# Substitutions in a nanobody designed against a desulfoferrodoxin domain protein

The target was a desulfoferrodoxin ferrous iron-binding domain-containing protein from Bacteroidota.

Target sequence: MKKIILPFIFLTLFALASKADPAKKVNLIYKSDTLSIEIVHPVKNANDHYIDLIIVLIDDKEFKTYKPKKQTNINAELMKIVIPKLKKGSEIVVKTRCNQFGNKNGSLDVQ

Starting nanobody, numbered sequentially: QVQLQESGGGLVQPGGSLTLSCAASGYTISDYVMGWFRQAPGKENEGVAAINPNGGRTTYADSVKGRFTISRDNAKDTVYLRMNSLKPEDTAIYYCASARFDLKDPSDVDYWGQGTQVTVSS

Predicted structure:
Amino acid sequence: MKKIILPFIFLTLFALASKADPAKKVNLIYKSDTLSIEIVHPVKNANDHYIDLIIVLIDDKEFKTYKPKKQTNINAELMKIVIPKLKKGSEIVVKTRCNQFGNKNGSLDVQ
Amino acid sequence: QVQLQESGGGLVQPGGSLTLSCAASGYTISDYVMGWFRQAPGKENEGVAAINPNGGRTTYADSVKGRFTISRDNAKDTVYLRMNSLKPEDTAIYYCASARFDLKDPSDVDYWGQGTQVTVSS
């Protein structure tokens, strides 16, 4: 039996990761055909330090992409998205990126 | 089809300078975190530098800080690594990397370049 060893997969520590400032938490509520997204991300200046990419996936397929140019306020990025007719058991994933590096995801199974 | 192609590697004396380029094709880099990694013979892959999508934020490994500068030109879909004060320990294959979200873990990288050899010999 031949083992395939991928030459670029190592147990390496990226020193660069220590500079990241991802969101602390991504809270999701789906109610009345509306997805409410709260991306907890405390910052000193919401015009300079913010979540610059948000991708909403439904059942592993990209549904919508947002590219904010500033944060809603110094504590969080907040948004609401109308997504009608999601079935019970659908999975919503929201992927987020900070403009100063770092990512954080949230997920929700539709009830 | 997406491709990242590095160029500008070569042989240089200690204390010398090189600038690496990474040209992207098949996509637009303006929404991506871009970075450089290197692997020396017998050593683990290490992150060298990263730059955020609009170029306003950069980060560097401690071993290259003050000597290397990452930059990007989104209009040309190209990322650069200017390397000054080169040392023998900088000898490695240098790889460009592109990630939509993060470069902190090799598994999060969406696209890898082909690599370019940099050799610093005395």
């Amino acid at each position: 039996m031949k083992k395939i060893i991928l030459p670029f997969i190592f147990l390496t520590l990226f020193a660069l990761a220590s500079k990241a400032d991802p969101a602390k938490k991504v809270n999701l509520i789906y109610k009345s055909d509306t997805l409410s997204i709260e991306i907890v991300h405390p910052v000193k200046n919401a015009n300079d330090h913010y979540i610059d990419l948000i991708i909403v996936l439904i059942d592993d397929k990209e549904f919508k992409t947002y590219k904010p140019k500033k944060q809603t306020n110094i504590n969080a990025e907040l948004m609401k998205i109308v997504i009608p007719k999601l079935k019970k058991g659908s999975e919503i994933v929201v992927k987020t990126r900070c403009n100063q590096f770092g990512n954080k995801n949230g997920s929700l199974d539709v009830q | 089809q997406v491709q990242l192609q590095e160029s500008g590697g070569g042989l240089v004396q200690p204390g010398g300078s090189l600038t690496l380029s990474c040209a992207a094709s098949g996509y637009t880099i303006s929404d991506y975190v871009m970075g450089w990694f290197r692997q020396a013979p017998g050593k683990e892959n290490e992150g060298v530098a990263a730059i955020n999508p609009n170029g306003g934020r950069t980060t560097y490994a401690d071993s290259v800080k003050g000597r290397f500068t990452i930059s990007r030109d989104n209009a040309k879909d190209t990322v650069y690594l200017r390397m000054n004060s080169l040392k023998p320990e900088d000898t490695a294959i240098y790889y460009c990397a592109s990630a939509r979200f993060d470069l902190k873990d090799p598994s999060d990288v969406d696209y890898w370049g082909q690599g370019t050899q940099v050799t610093v010999s005395s």

All structures, and all gains, losses and neutral effects, were computed rather than measured.

## CDR2 and CDR1 near target R97 to F101

The first candidate carried N52T in CDR2, where binder N52 hydrogen-bonded to the target N99 backbone and lay against target F101. The substitution was computed to be neutral, so the starting nanobody remained the template, the best design so far. In a shifted pose, T52 contacted target Q100 and F101, while binder R57 traded its bonds with target D48 for a hydrogen bond to Q100. These changes may have offset one another.

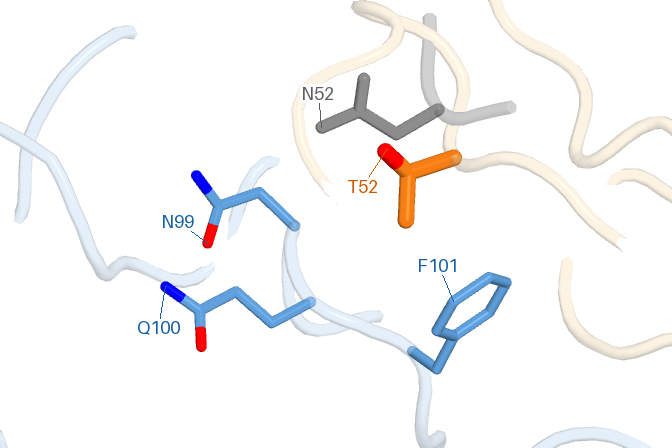
N52T with target N99, Q100 and F101, showing the old side chain in gray, the new in orange and target residues in blue. In every panel, a dashed line is a polar contact in that particular model; a bond that most other predictions lack is treated as absent in the text.

Y32F removed the hydroxyl from a CDR1 residue that only grazed target R97. Its effect was computed to be negligible. The phenylalanine was equally peripheral, suggesting that the hydroxyl contributed little.

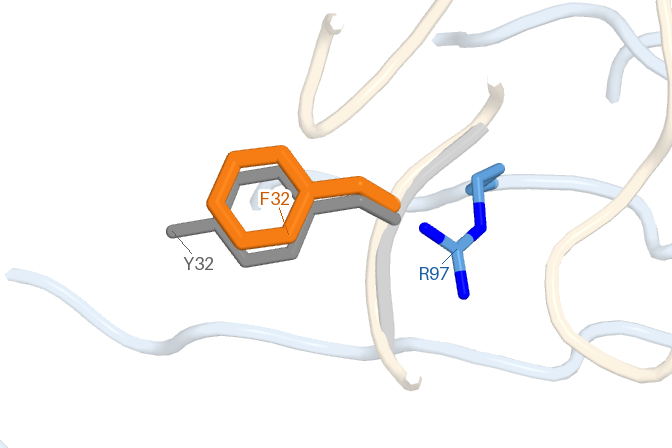
Y32F beside target R97.

## CDR3 and CDR2 along the target's strands and loops

F101Y altered the CDR3 ring that nestled against target L53, I55, K95, T96, R97 and N103. It was computed to be unfavorable. The tyrosine hydrogen-bonded to K95, but the binder moved and the ring lost T96 and R97. New contacts from binder D102, P106 and D108 apparently did not compensate for the poorer fit.

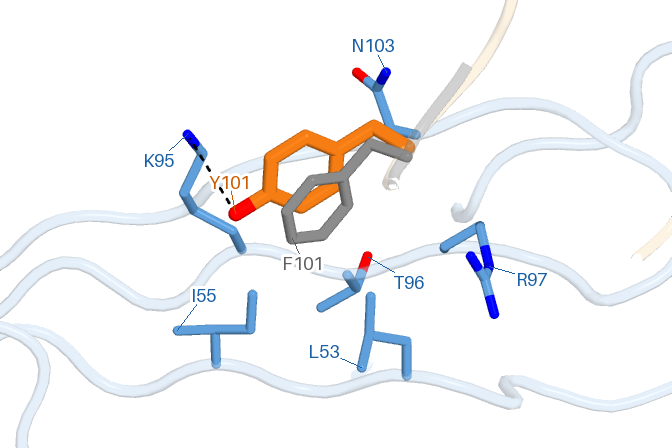
Binder F101Y among target L53, I55, K95, T96, R97 and N103.

K104R replaced a CDR3 lysine resting on target A17. This candidate was computed to be favorable and became the template. The arginine reached both A17 and A20, and binder W112 met target I9. The broader contact may have helped, although possibly only in this sequence context.

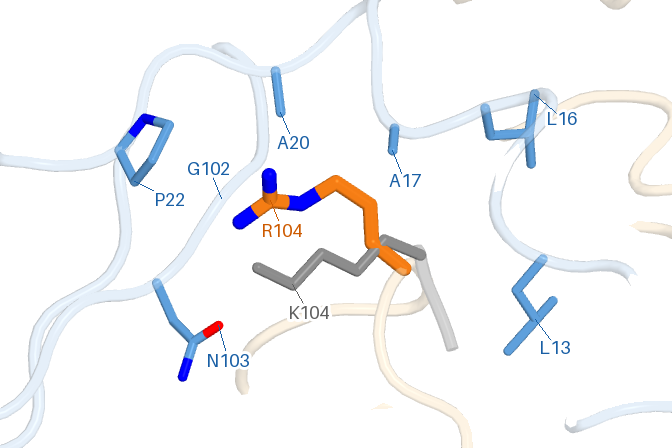
K104R with nearby target residues, including A17 and A20.

N54G, R57K and T58A were combined in CDR2. Binder R57 formed a salt bridge and a backbone hydrogen bond with target D48 and contacted target Q100 and F101, whereas N54 and T58 merely brushed target Y50 and F101, respectively. The set was computed to be unfavorable. K57 kept only the salt bridge and Q100, G54 had no stable contact, and A58 stayed marginal. Lysine's smaller head group or glycine's flexibility could have been responsible, but the effects were not separated.

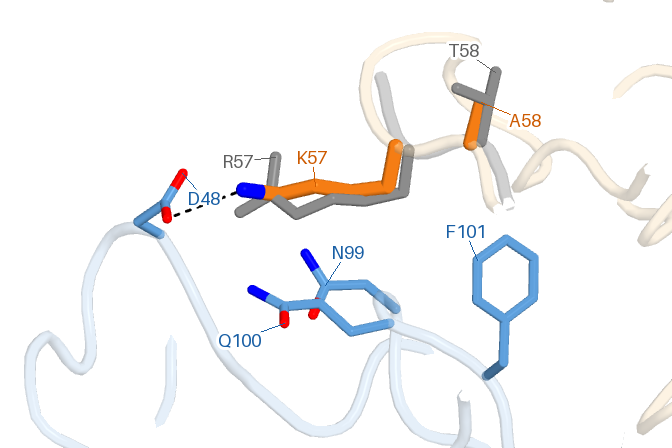
R57K and T58A with target D48, N99, Q100 and F101.

P53A replaced a CDR2 proline that leaned on target R97. Computed to be favorable, it was carried forward. A53 scarcely reached R97, but binder V33 now did, and binder F37 and E44 met target F14 and L11. The W112 contact and a hydrogen bond from binder D102 to the target N103 backbone were lost. Removing the rigid ring may have let neighboring residues settle closer.

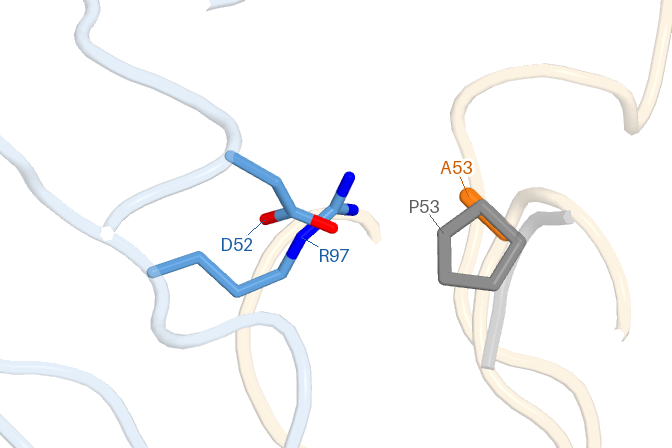
P53A near target D52 and R97.

F101D put a carboxylate in place of the binder ring spanning target L53, I55, K95 to R97 and N103. The change was computed to be strongly unfavorable, and the nanobody could not be placed reliably. A short, charged side chain probably could not cover this partly hydrophobic patch.

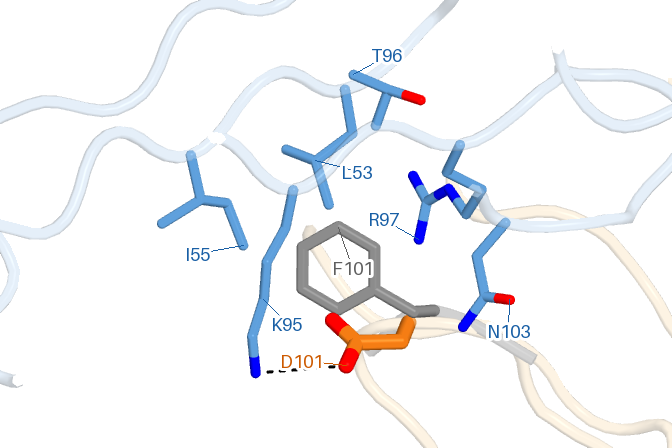
Binder F101D with target L53, I55, K95, T96, R97 and N103.

F101Y was tried again on the updated template, where the phenylalanine had the same strand contacts. It was computed to be unfavorable here too. The tyrosine again lost target T96 and R97, now without a hydrogen bond to K95, suggesting that the site accommodated the hydroxyl poorly.

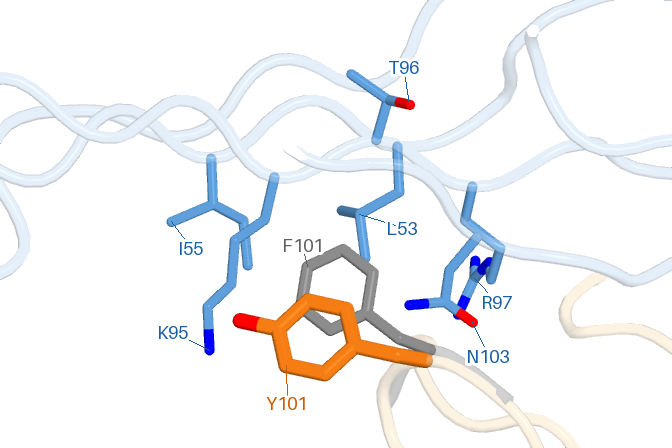
Binder F101Y against target L53, I55, K95, T96, R97 and N103.

R104K restored lysine where the arginine now touched target F14, A17 and A20. The reversion was computed to be neutral, and the template kept arginine. K104 retained only A17, while binder R57 gained a hydrogen bond to target Q100. Arginine's extra reach seemed dispensable in this background.

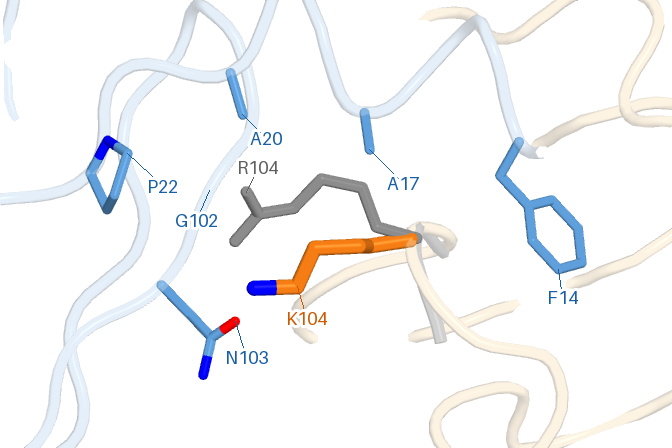
R104K near target F14, A17 and A20.

Another candidate joined N52W, R57K and R104K. In the template, N52 and R57 bonded to target N99 and D48, respectively, and both touched target F101, while R104 met target F14, A17 and A20. The combination was computed to be highly unfavorable and gave no dependable binding geometry. Because R104K alone was neutral, the CDR2 changes were the likelier cause, perhaps through crowding by tryptophan.

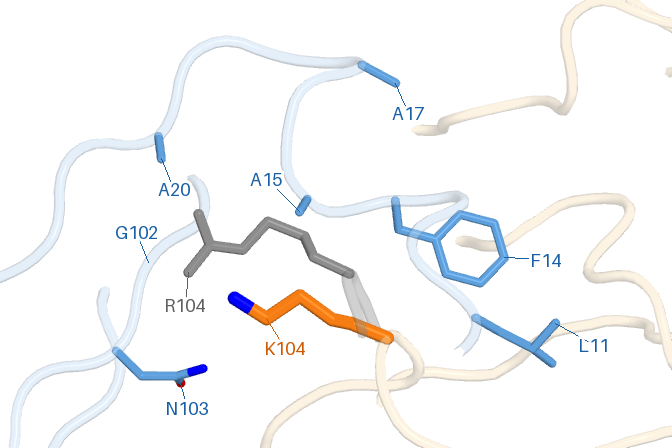
R104K, one of this candidate's substitutions, near target L11, F14, A17 and A20.

F101H exchanged the binder phenyl ring on target L53, I55 and the adjoining strands for an imidazole. This was computed to be strongly unfavorable, with no trustworthy placement of the binder. Aromaticity alone appeared insufficient when the ring was smaller and more polar.

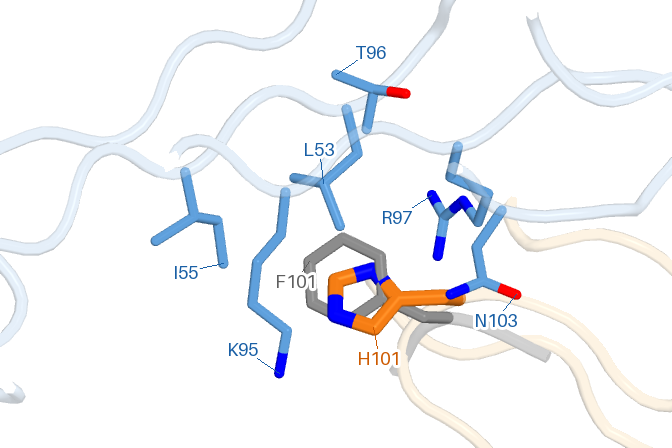
Binder F101H, overlaid on the template's pose, with target L53, I55, K95, T96, R97 and N103.

I51L changed a CDR2 residue in only glancing contact with target F101. The result was computed to be unfavorable. L51 remained marginal, while binder V33 and P106 lost target R97 and T12. Contacts at position 51 did not explain the outcome, which may have been indirect.

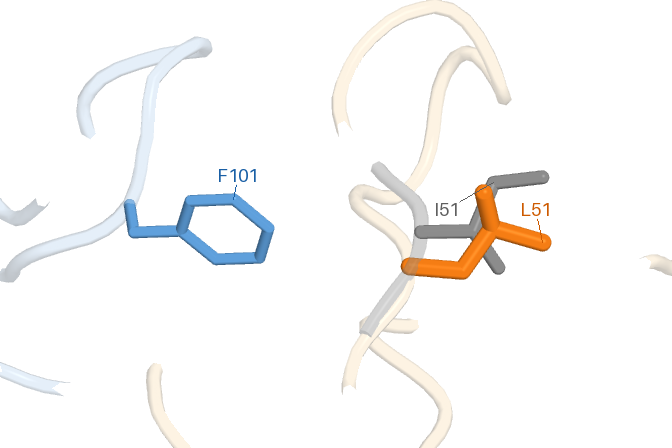
I51L beside target F101.

## The surface around target F101 and A17

D102Y enlarged a CDR3 residue that sat against target N103. It was computed to be markedly unfavorable. The tyrosine hydrogen-bonded to the target A17 backbone and touched target A20, F101 and G102, but the binder was displaced. Binder F37 and E44 lost their contacts, and R57 lost its hydrogen bond to target D48. Accommodating the ring probably cost more than it gained.

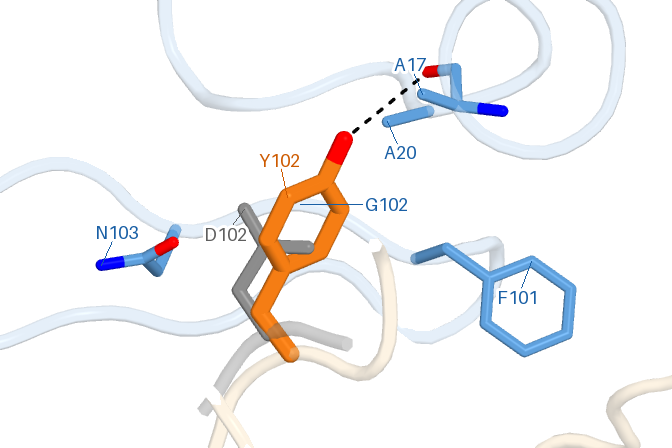
D102Y among target A17, A20, F101, G102 and N103.

R57Q removed the charge from the CDR2 residue that bonded to target D48 and lay along target Q100 and F101. The effect was computed to be neutral, leaving the template unchanged. Glutamine lost both bonds to D48 but kept Q100 and F101, suggesting that packing mattered more here than the salt bridge.

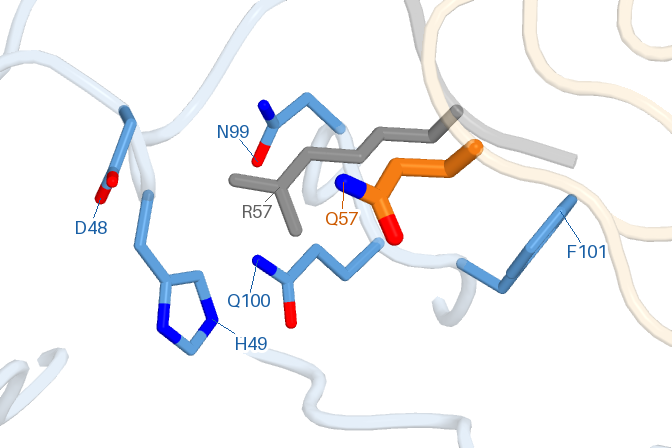
R57Q with target D48, Q100 and F101.

V33L, T59I and F101D were introduced together. Binder V33 touched target R97 and F101, T59 touched target L16, K19 and F101, and binder F101 covered the strand patch. The candidate was computed to be unfavorable. L33 kept its partners, I59 lost K19, and D101 made only a salt bridge with target K95. Binder E44, R57 and P106 also lost contacts. The missing ring was the likely liability, although the penalty was milder than for F101D alone.

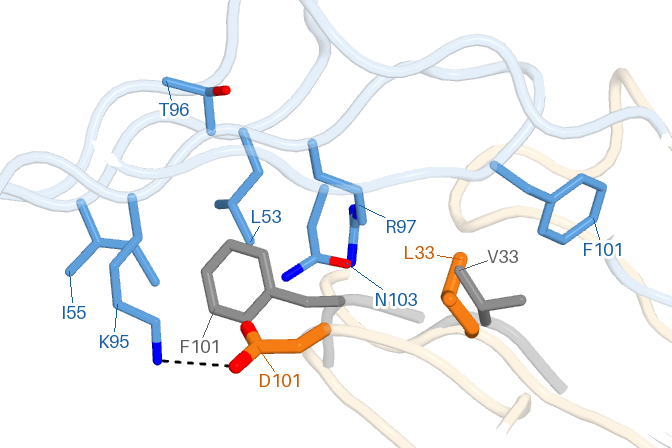
Binder F101D and V33L with target residues including L53, I55, K95, R97 and F101.

G56N and T59D in CDR2 were combined with D105N in CDR3. Binder G56 had no persistent contact, T59 met target L16, K19 and F101, and D105 skimmed target F14. The set was computed to be favorable and became the template. D59 contacted target A17, S18 and F101 and hydrogen-bonded to the S18 backbone, whereas N56 and N105 made no lasting contact. Binder P106 gained target F10, binder F37 and E44 lost target F14 and L11, and binder K65 no longer lay near target K19. The new bond and reduced repulsion between the lysines may have helped, but no substitution was tested alone.

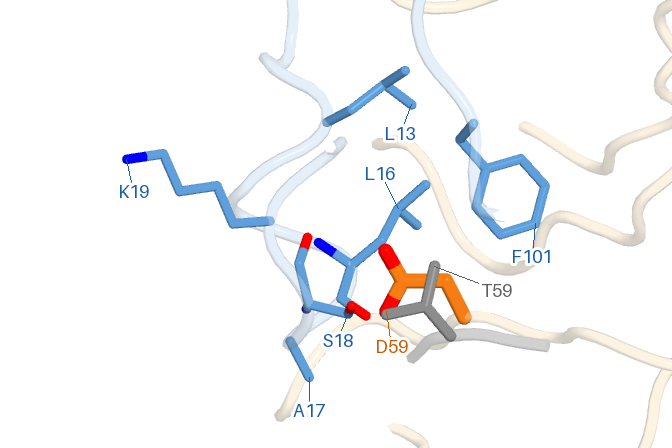
T59D with target L16, A17, S18, K19 and F101.

R104K was applied to this template, in which the arginine contacted only target A20. It was computed to be neutral and was not retained. The lysine just brushed target F14, which binder F37 regained, again suggesting that either basic residue could serve.

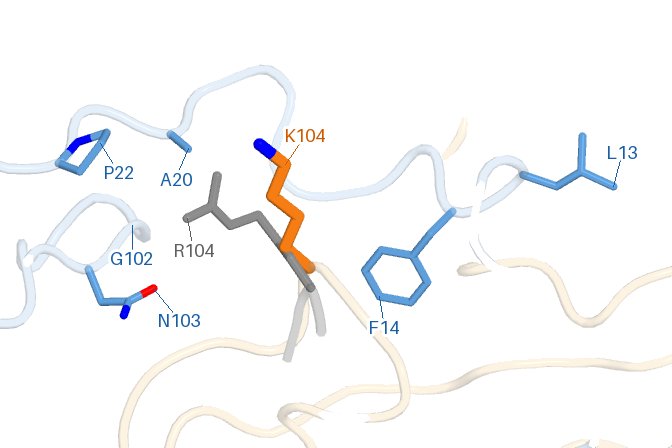
R104K near target L13, F14 and A20.

## The whole interface

The best design carried P53A, G56N, T59D, K104R and D105N. It was computed to be far more favorable than the starting nanobody, and its interface was predicted with confidence.

Best design: QVQLQESGGGLVQPGGSLTLSCAASGYTISDYVMGWFRQAPGKENEGVAAINANGNRTDYADSVKGRFTISRDNAKDTVYLRMNSLKPEDTAIYYCASARFDLRNPSDVDYWGQGTQVTVSS

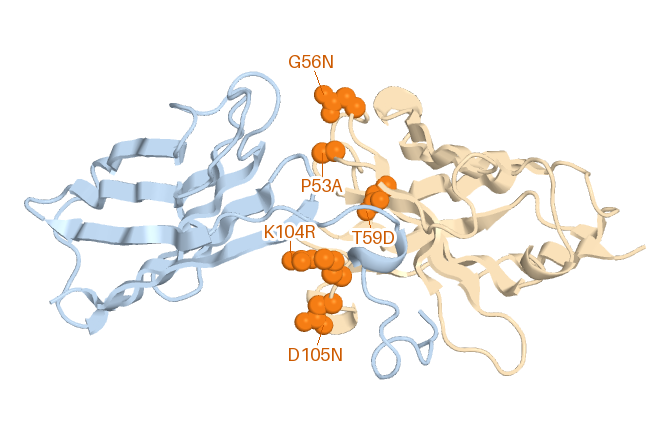
The final complex, with the target in pale blue, the binder in pale orange and side chains that differ from the start as orange spheres.

The predictions most clearly favored phenylalanine at binder position 101, covering target L53, I55, K95 to R97 and N103. Nearby, binder D31 and R100 formed salt bridges with target K67 and E62, although neither was varied. A second cluster, binder V33, A50, N52, R57 and D59, surrounded target F101. There, threonine at 52 and glutamine at 57 kept that contact and were tolerated. Alanine was preferred to proline at 53, isoleucine to leucine at 51, and aspartate at 59 was favored together with N56 and N105. At 104, arginine matched or bettered lysine, depending on the background.

The predictions disfavored added polarity or charge at binder 101, a bulky ring at 102, and both combinations containing R57K, especially the one with N52W. Overall, they favored preserving the packing around the two phenylalanines, one from each partner, over gaining polar bonds at its expense.